Mutating a nanobody against a Bacteroides cofactor biosynthesis protein

The target was a dinitrogenase iron-molybdenum cofactor biosynthesis domain-containing protein from unclassified Bacteroides.

Target sequence: MKKIAIPMANRDVCDHFEEFQYFLIYDFENPACIREVIKYPPYPEIEKIPAWLIDNGVTDIIARGIDYHLVKKLNHSKIHVFVGAKKKNPEFLVMDFLNKNLETDEQMCY

Starting nanobody, numbered sequentially along the chain: DVQLQASGGGSVQAGGSLRLSCVASQNILIFEITGWYRQVPGSQRERVALISNDTKIFAGSVEGRFTISRDNAKNSIYLQMNNLKPEDSAVYYCRAVRKEEYWGQGTQVTVSS

In silico complex, binder last:
Amino acid sequence: MKKIAIPMANRDVCDHFEEFQYFLIYDFENPACIREVIKYPPYPEIEKIPAWLIDNGVTDIIARGIDYHLVKKLNHSKIHVFVGAKKKNPEFLVMDFLNKNLETDEQMCY
Amino acid sequence: DVQLQASGGGSVQAGGSLRLSCVASQNILIFEITGWYRQVPGSQRERVALISNDTKIFAGSVEGRFTISRDNAKNSIYLQMNNLKPEDSAVYYCRAVRKEEYWGQGTQVTVSS
Repeated sequence: MKKIAIPMANRDVCDHFEEFQYFLIYDFENPACIREVIKYPPYPEIEKIPAWLIDNGVTDIIARGIDYHLVKKLNHSKIHVFVGAKKKNPEFLVMDFLNKNLETDEQMCY
Repeated sequence: DVQLQASGGGSVQAGGSLRLSCVASQNILIFEITGWYRQVPGSQRERVALISNDTKIFAGSVEGRFTISRDNAKNSIYLQMNNLKPEDSAVYYCRAVRKEEYWGQGTQVTVSS
């Protein structure tokens, strides 16, 4: 069962993962009828976020810029990270993912 | 120019139902995403329900209570709202996006306890 998390700040997908204010979580239990939920992590420490994402059942992340070591930590926890997504509204990124058209850019991993 | 005309709002008691309609001045098939947002005074607009082709996205707070559909022949998008709660009270706006985004004028929904 896929759950996709997108880090958000100021109603936009974050340019850098660590700038998140909240996450949009998209539940694909029914791929034809996707549930969108807003989740606020209870703490700001980036090192606690992978565990929190696991607790929320997240399987995938769509992100723009993200720290390389954080990606490795997420991958170790079986969370796949789509790095370097285009700056679009989150609903369009979700549609790109469903249509297998989601563009990535590994150079945005730092 | 694309115009969106929203209607169907009104006042109901908690547990009631309403059906919102949004009529587009052009063929709704040209839009990549269409759907409904809502806004309470003093807050920002929030997504309620979106439809793109056969895929629907719902806010978790309305999932299972609201359904979205479209009628291509009537260039219309509908939001069926069941089991309404006072927290659903808001102005509901329809939205359609191709390259530019277009908004309806809004229709007020008021749910009393």

All structures and outcomes here were predicted by computation, and none was checked by experiment.

The first candidate combined I33L, S52A, I57F and F58Q, and the predicted consequence was greatly weakened binding. In CDR1, binder Leu33 kept target Phe92 but lost Glu91 and Met95. In CDR2, Ala52 only grazed the target, while the larger Phe57 reached additional target residues, Glu91 and Val94. Gln58 preserved the backbone hydrogen bonds to target Ile34 and Glu36, but the nanobody framework lost its hold on target Arg11. The ring at 57 may have shifted the binder, although no single mutation could be blamed. The starting design remained the incumbent, the best design so far.

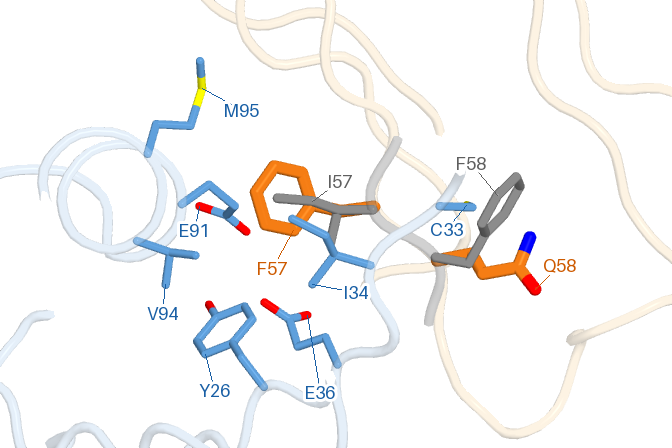
I57F and F58Q near target Tyr26, Cys33, Ile34 and Met95, with old side chains gray, new ones orange and target residues blue. Here and below, any dashes link polar atoms that lie close in one sampled model; some don't hold up in repeat predictions, and the text doesn't count them.

K56P, in CDR2, was evaluated next, and the prediction was strongly unfavorable. Binder Lys56 had formed backbone hydrogen bonds with target Ala32 and Ile34, pairing along the edge of a strand. With proline, no reliable pose emerged. Proline lacks an amide hydrogen and restricts backbone angles, so it probably disrupted this pairing.

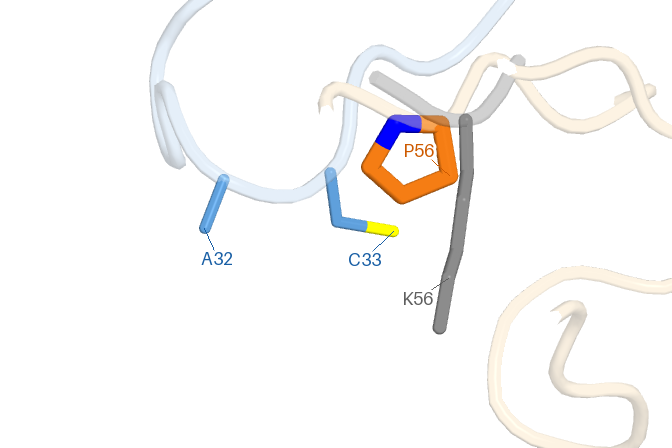
K56P beside target Ala32 and Cys33.

The I57A and F58L variant showed sharply reduced predicted binding and could not be placed with confidence. Binder Ile57 had nestled against target Tyr26, Ile34 and Met95, while Phe58 had rested on Cys33 and paired its backbone with the strand. Shrinking both side chains plausibly removed too much nonpolar support from that pairing.

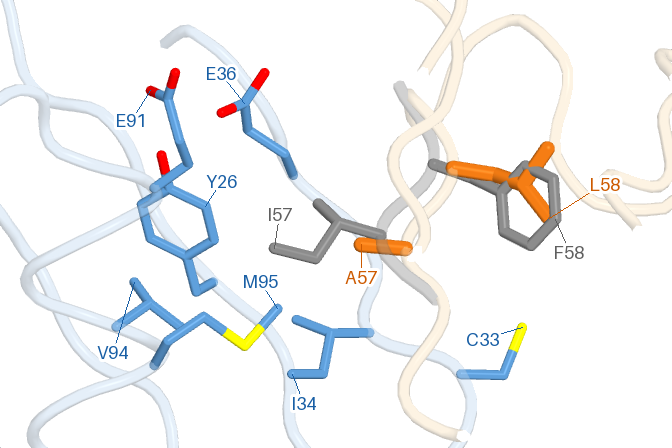
I57A and F58L laid onto the earlier design's pose, near target Tyr26, Cys33, Ile34 and Met95.

For V97D, in CDR3, the computed verdict was an improved binder. Aspartate lay against target Phe92, as valine had, and binder Glu101 gained a hydrogen bond to target Asn89. A charged group is not an obvious partner for a phenyl ring, so the benefit may have come from how the loop settled. This candidate became the incumbent.

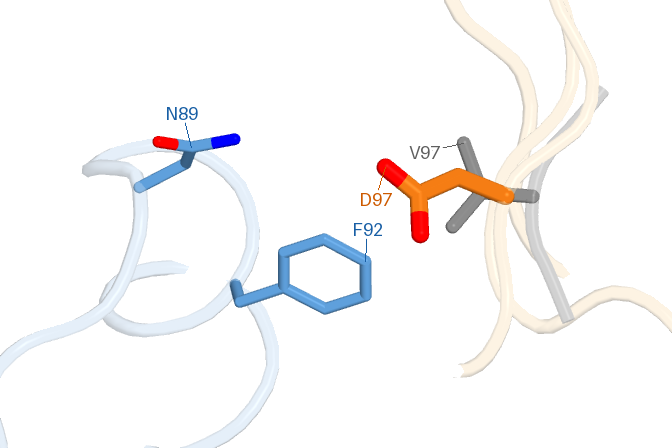
V97D with target Asn89 and Phe92.

K56M with I57W was a large predicted loss for binding, and the pose became uncertain. Methionine can make the same backbone bonds as lysine, whereas tryptophan is far bulkier than the isoleucine that had fitted against target Tyr26, Ile34 and Met95. Crowding at binder position 57 was therefore the likelier cause, though it was not tested separately.

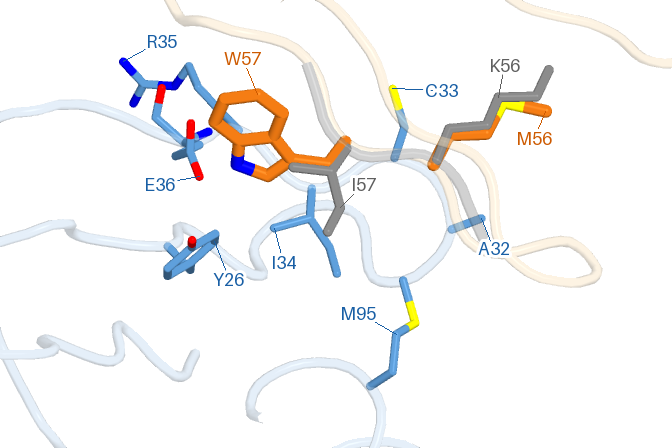
I57W and K56M laid onto the earlier design's pose, near target Tyr26, Ala32, Ile34 and Met95.

The expected consequence of I33P with R98L was much weaker binding. Binder Pro33 still met target Phe92 but no longer Glu91, and Leu98 gave up the faint contact that arginine had made with Phe92. Binder Glu32 and Thr55 also lost packing, and the Glu101 hydrogen bond disappeared. Proline may have reshaped CDR1 and loosened the fit against the target helix carrying Glu91 and Phe92.

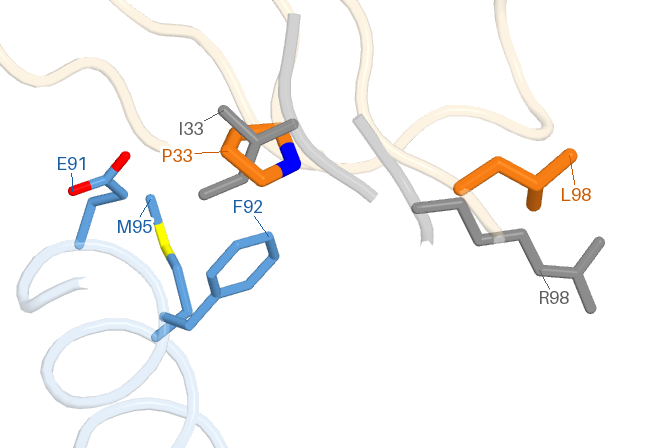
I33P and R98L with target Glu91, Phe92 and Met95.

K56P was then evaluated together with F58Y, and the computed call was strongly unfavorable. This time there was a pose to inspect. Binder Pro56 kept the backbone bond to target Ile34 but merely leaned on Ala32, where lysine had made a hydrogen bond. Tyr58 reproduced the contacts of phenylalanine. Binder Arg45 lost its bond to target Arg11 and Thr55 left target Met95, suggesting a disturbance beyond the mutated residues.

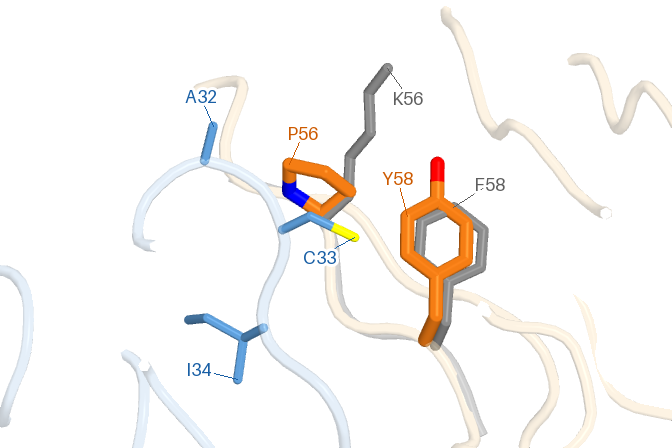
F58Y and K56P with target Ala32, Cys33 and Ile34.

The variant carrying only F58Y showed essentially unchanged predicted binding. The binder's ring still covered target Cys33, and its backbone still paired with Ile34 and Glu36. The added hydroxyl appeared harmless, which pointed to proline as the problem in the preceding candidate. The V97D design stayed the incumbent.

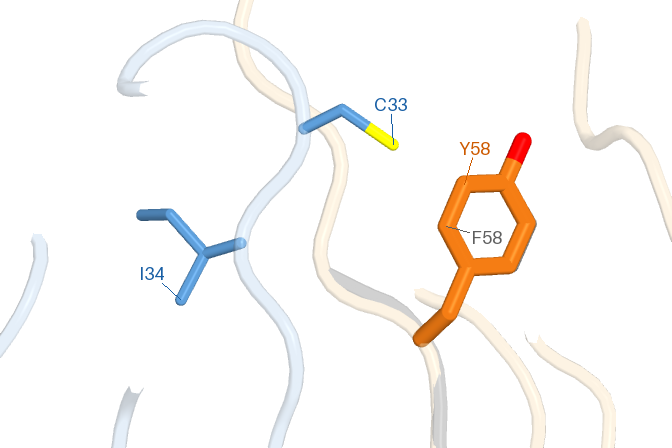
F58Y with target Cys33 and Ile34.

For E32D, L50I, K56P and R95P together, the predicted verdict was a severely impaired binder, with no dependable pose. In the incumbent, binder Glu32 touched target Phe92, Leu50 touched target Glu91, and Arg95 formed a salt bridge with that same glutamate. Proline cannot make that bridge, but K56P alone had already caused a similar collapse, so little could be learned about the other mutations.

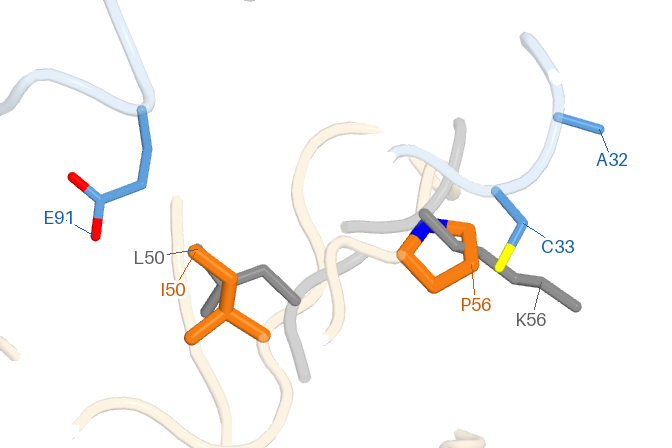
K56P and L50I with target Ala32, Cys33 and Glu91.

The combination of I33L, S52G, T55I and F58Y was roughly binding-neutral in the prediction. Binder Leu33 added target Met95 to its contacts with Glu91 and Phe92, and the more hydrophobic Ile55 added target Ala32 and Leu98. Against this, Gly52 had no side chain to reach Met95, and the Glu101 hydrogen bond was lost. Gains and losses may have cancelled, and nothing was carried forward.

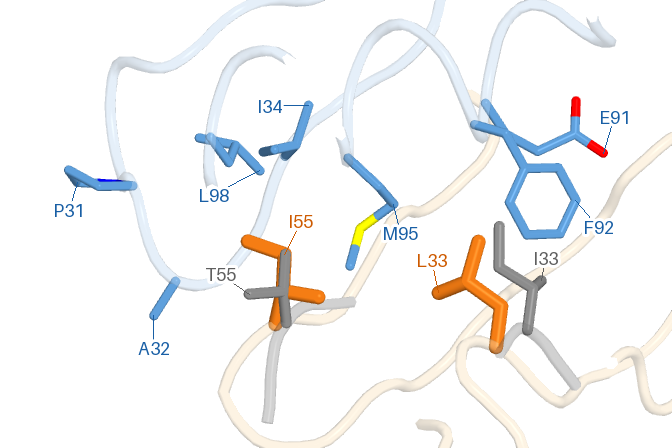
T55I and I33L near target Ala32, Ile34, Glu91, Phe92, Met95 and Leu98.

K56P was tried alone again, now in the V97D background, and the predicted consequence was greatly weakened binding. A trustworthy pose again failed to appear. Aspartate in CDR3 evidently could not make up for proline in the stretch of CDR2 that paired with the target backbone.

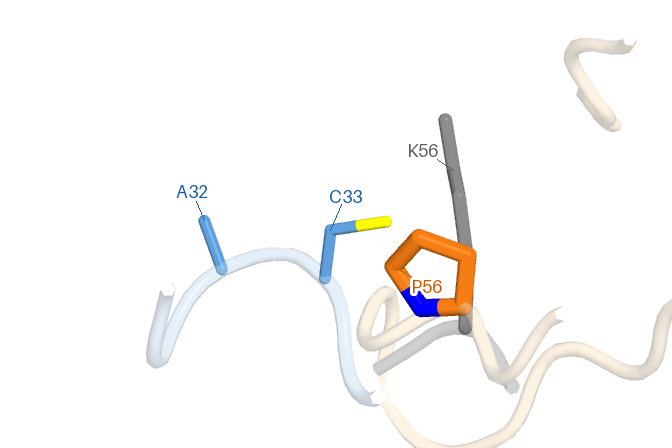
K56P next to target Ala32 and Cys33.

D97V with R98L was evaluated, and the prediction was unfavorable. Binder Val97 still touched target Phe92, but Leu98 made no lasting contact, and the bond from binder Glu101 to target Asn89 vanished. This mirrored the earlier gain from V97D, so the return to valine probably explained at least part of the decline.

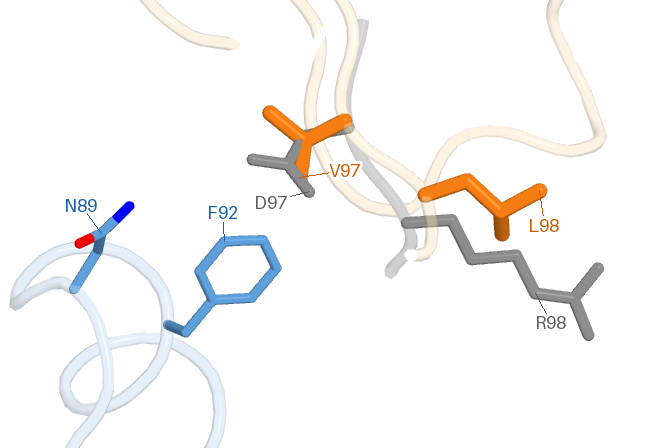
D97V and R98L with target Asn89 and Phe92.

The R95F variant showed greatly reduced predicted binding. Binder Arg95, in CDR3, had formed a salt bridge with target Glu91, whereas phenylalanine found no stable partner. The Arg45 bond to target Arg11 was lost too. Because this was a single mutation, it gave good reason to infer that the glutamate needed a positive charge opposite it.

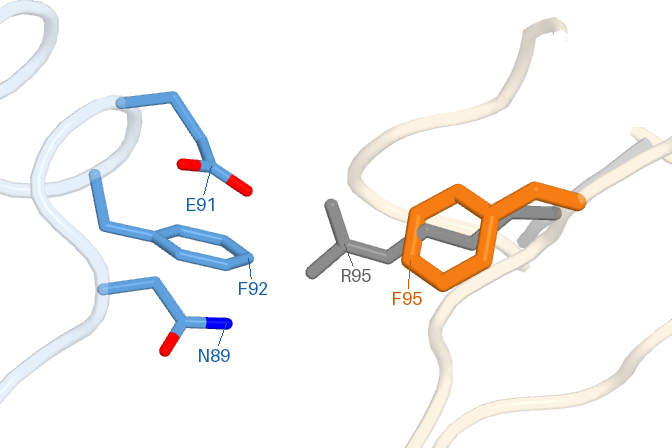
R95F with target Asn89, Glu91 and Phe92.

For I33V, the modelled verdict was an impaired binder. One carbon smaller than isoleucine, binder Val33 retained target Phe92 but fell short of Glu91. The hydrogen bonds from binder Arg45 and Glu101 also disappeared. Position 33 seemed to need enough reach to meet Glu91, a contact also missing in the earlier Pro33 candidate and the first Leu33 candidate.

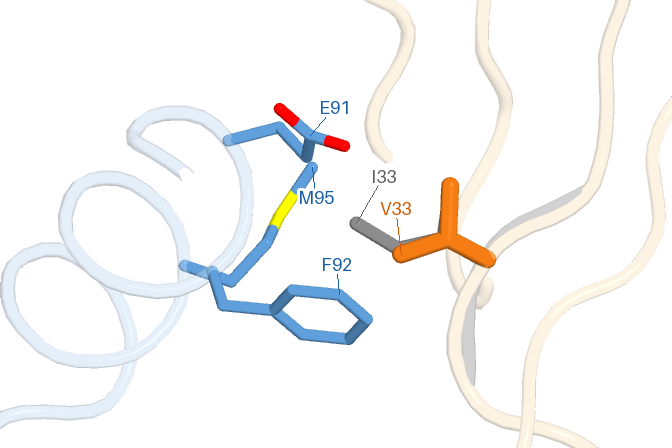
I33V with target Glu91, Phe92 and Met95.

T34I, N53G, T55I and K99R together were a predicted loss for binding. Binder positions 34, 53 and 99 had no persistent target contact before or after. Ile55 kept target Ile34 and Met95 and added Leu98, while the Glu101 hydrogen bond was lost. That bond had also been lost in a neutral candidate, so the contacts did not explain this result well.

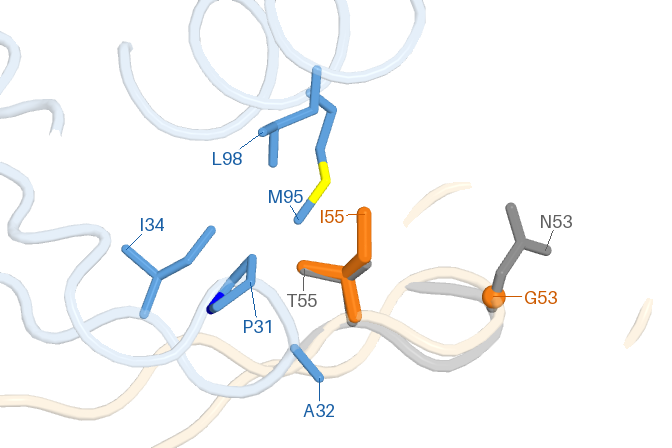
T55I and N53G near target Ile34, Met95 and Leu98.

The predicted consequence of S52I, T55Y, F58Y and E100K was strengthened binding. Binder Ile52 offered target Met95 a larger nonpolar surface than serine had, and Tyr55 kept target Ile34 while trading Met95 for Leu98. Tyr58 behaved as before, and Lys100 stayed clear of the target. Binder Glu32 moved from target Phe92 to Met95, and Asn53 gained a hydrogen bond to target Asn99.

Binder Leu50 meanwhile loosened from target Glu91, and Lys56 lost its bond to target Ala32. That bond was thus dispensable, so proline at 56 had probably done harm through backbone shape as well. Better coverage of the hydrophobic patch was a plausible source of the gain, but no mutation could take individual credit. All four entered the new incumbent.

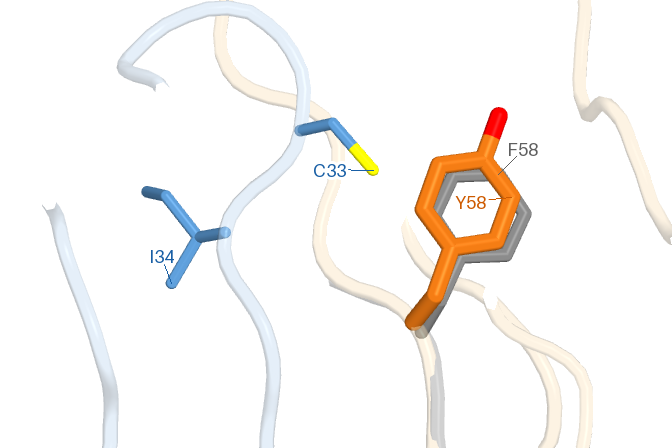
F58Y against target Cys33 and Ile34.

L50S with Y55L was evaluated next, and the computed call was strongly unfavorable. Binder Ser50 lost the light touch that leucine had on target Glu91. Leu55 kept target Ile34 and Leu98 and added Ala32, while Ile52 reached Glu91 and the Lys56 bond to Ala32 returned. These contacts did not account for so large a drop. Leu50 may have been supporting CDR2, or the tyrosine ring may have suited its surroundings better.

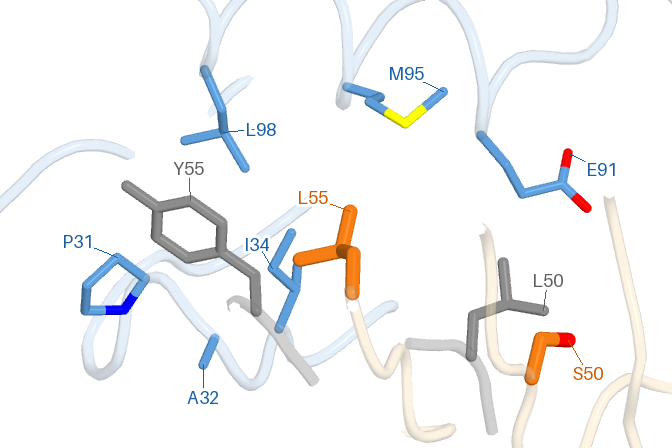
Y55L and L50S near target Ala32, Ile34, Glu91 and Leu98.

The D97H variant showed improved predicted binding. Binder His97 lay on target Phe92, and both Leu50 and Arg95 gained packing against target Glu91. An imidazole ring is a natural partner for a phenyl ring, and removing a negative charge near Glu91 may also have helped. Since both aspartate and histidine had outdone their predecessors, the benefit at 97 was apparently not tied to negative charge. This candidate became the incumbent.

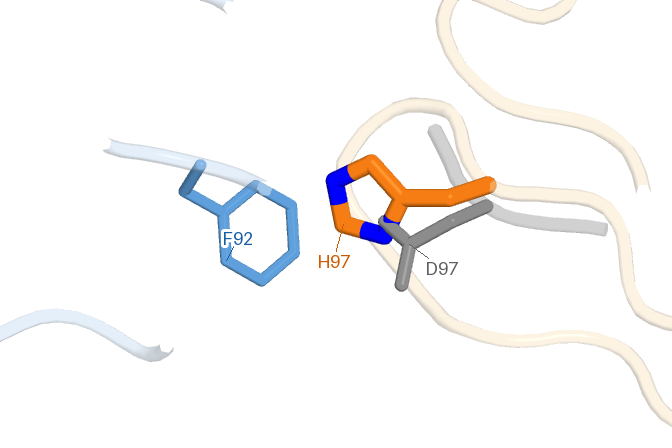
D97H with target Phe92.

For I33L with N53G, the predicted verdict was an improved binder. Binder Leu33 kept target Glu91 but released Phe92 and Met95, and Gly53 gave up the hydrogen bond to target Asn99. Around target Glu91, binder Tyr37 gained a hydrogen bond and Arg47 gained packing, while Leu50 and Arg95 lost packing. Better polar pairing of the glutamate may have outweighed the losses. Both mutations had appeared in poorer candidates, so their value probably depended on the background. Both were kept.

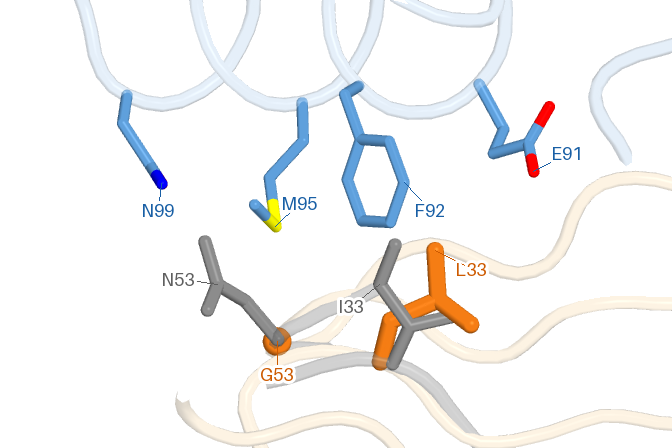
I33L and N53G with target Glu91, Phe92, Met95 and Asn99.

That candidate was the best overall, with a confidently modelled interface and far better predicted binding than the starting design. It carried I33L, S52I, N53G, T55Y, F58Y, V97H and E100K.

Final sequence: DVQLQASGGGSVQAGGSLRLSCVASQNILIFELTGWYRQVPGSQRERVALIIGDYKIYAGSVEGRFTISRDNAKNSIYLQMNNLKPEDSAVYYCRAHRKKEYWGQGTQVTVSS

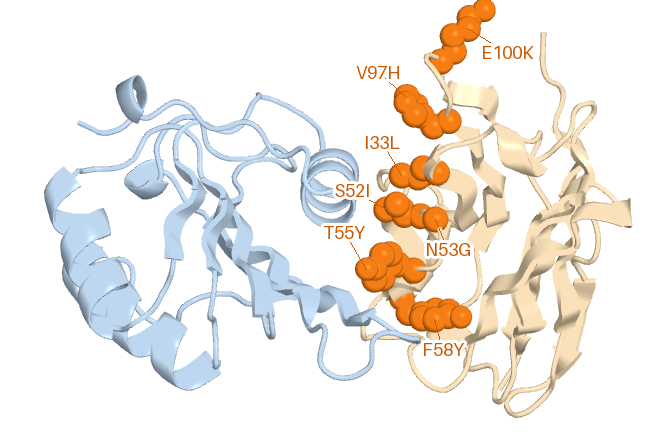
The whole final complex, with the target pale blue, the binder pale orange and the side chains that differ from the start as orange spheres.

The predictions favored a binder that paired its backbone with the target strand at Ile34 and Glu36, using positions 56, 58 and 60. Isoleucine at 57 fitted against target Tyr26 and Ile34, and either phenylalanine or tyrosine at 58 covered target Cys33. On the target helix, Glu91 was best served by salt bridges from binder Arg47 and Arg95, a hydrogen bond from Tyr37, and leucine or isoleucine at 33. Target Phe92 favored histidine at binder position 97, and target Met95 and Leu98 were well covered by Ile52 and Tyr55 together. Binder Gln44 and Arg45 held target Arg11 at the edge of the site.

The predictions weighed most clearly against proline at binder position 56, replacing Arg95 with an uncharged ring, and shortening the side chain at 33. Shrinking or enlarging Ile57 and putting serine at 50 also accompanied large predicted losses, although those mutations were only tested alongside others.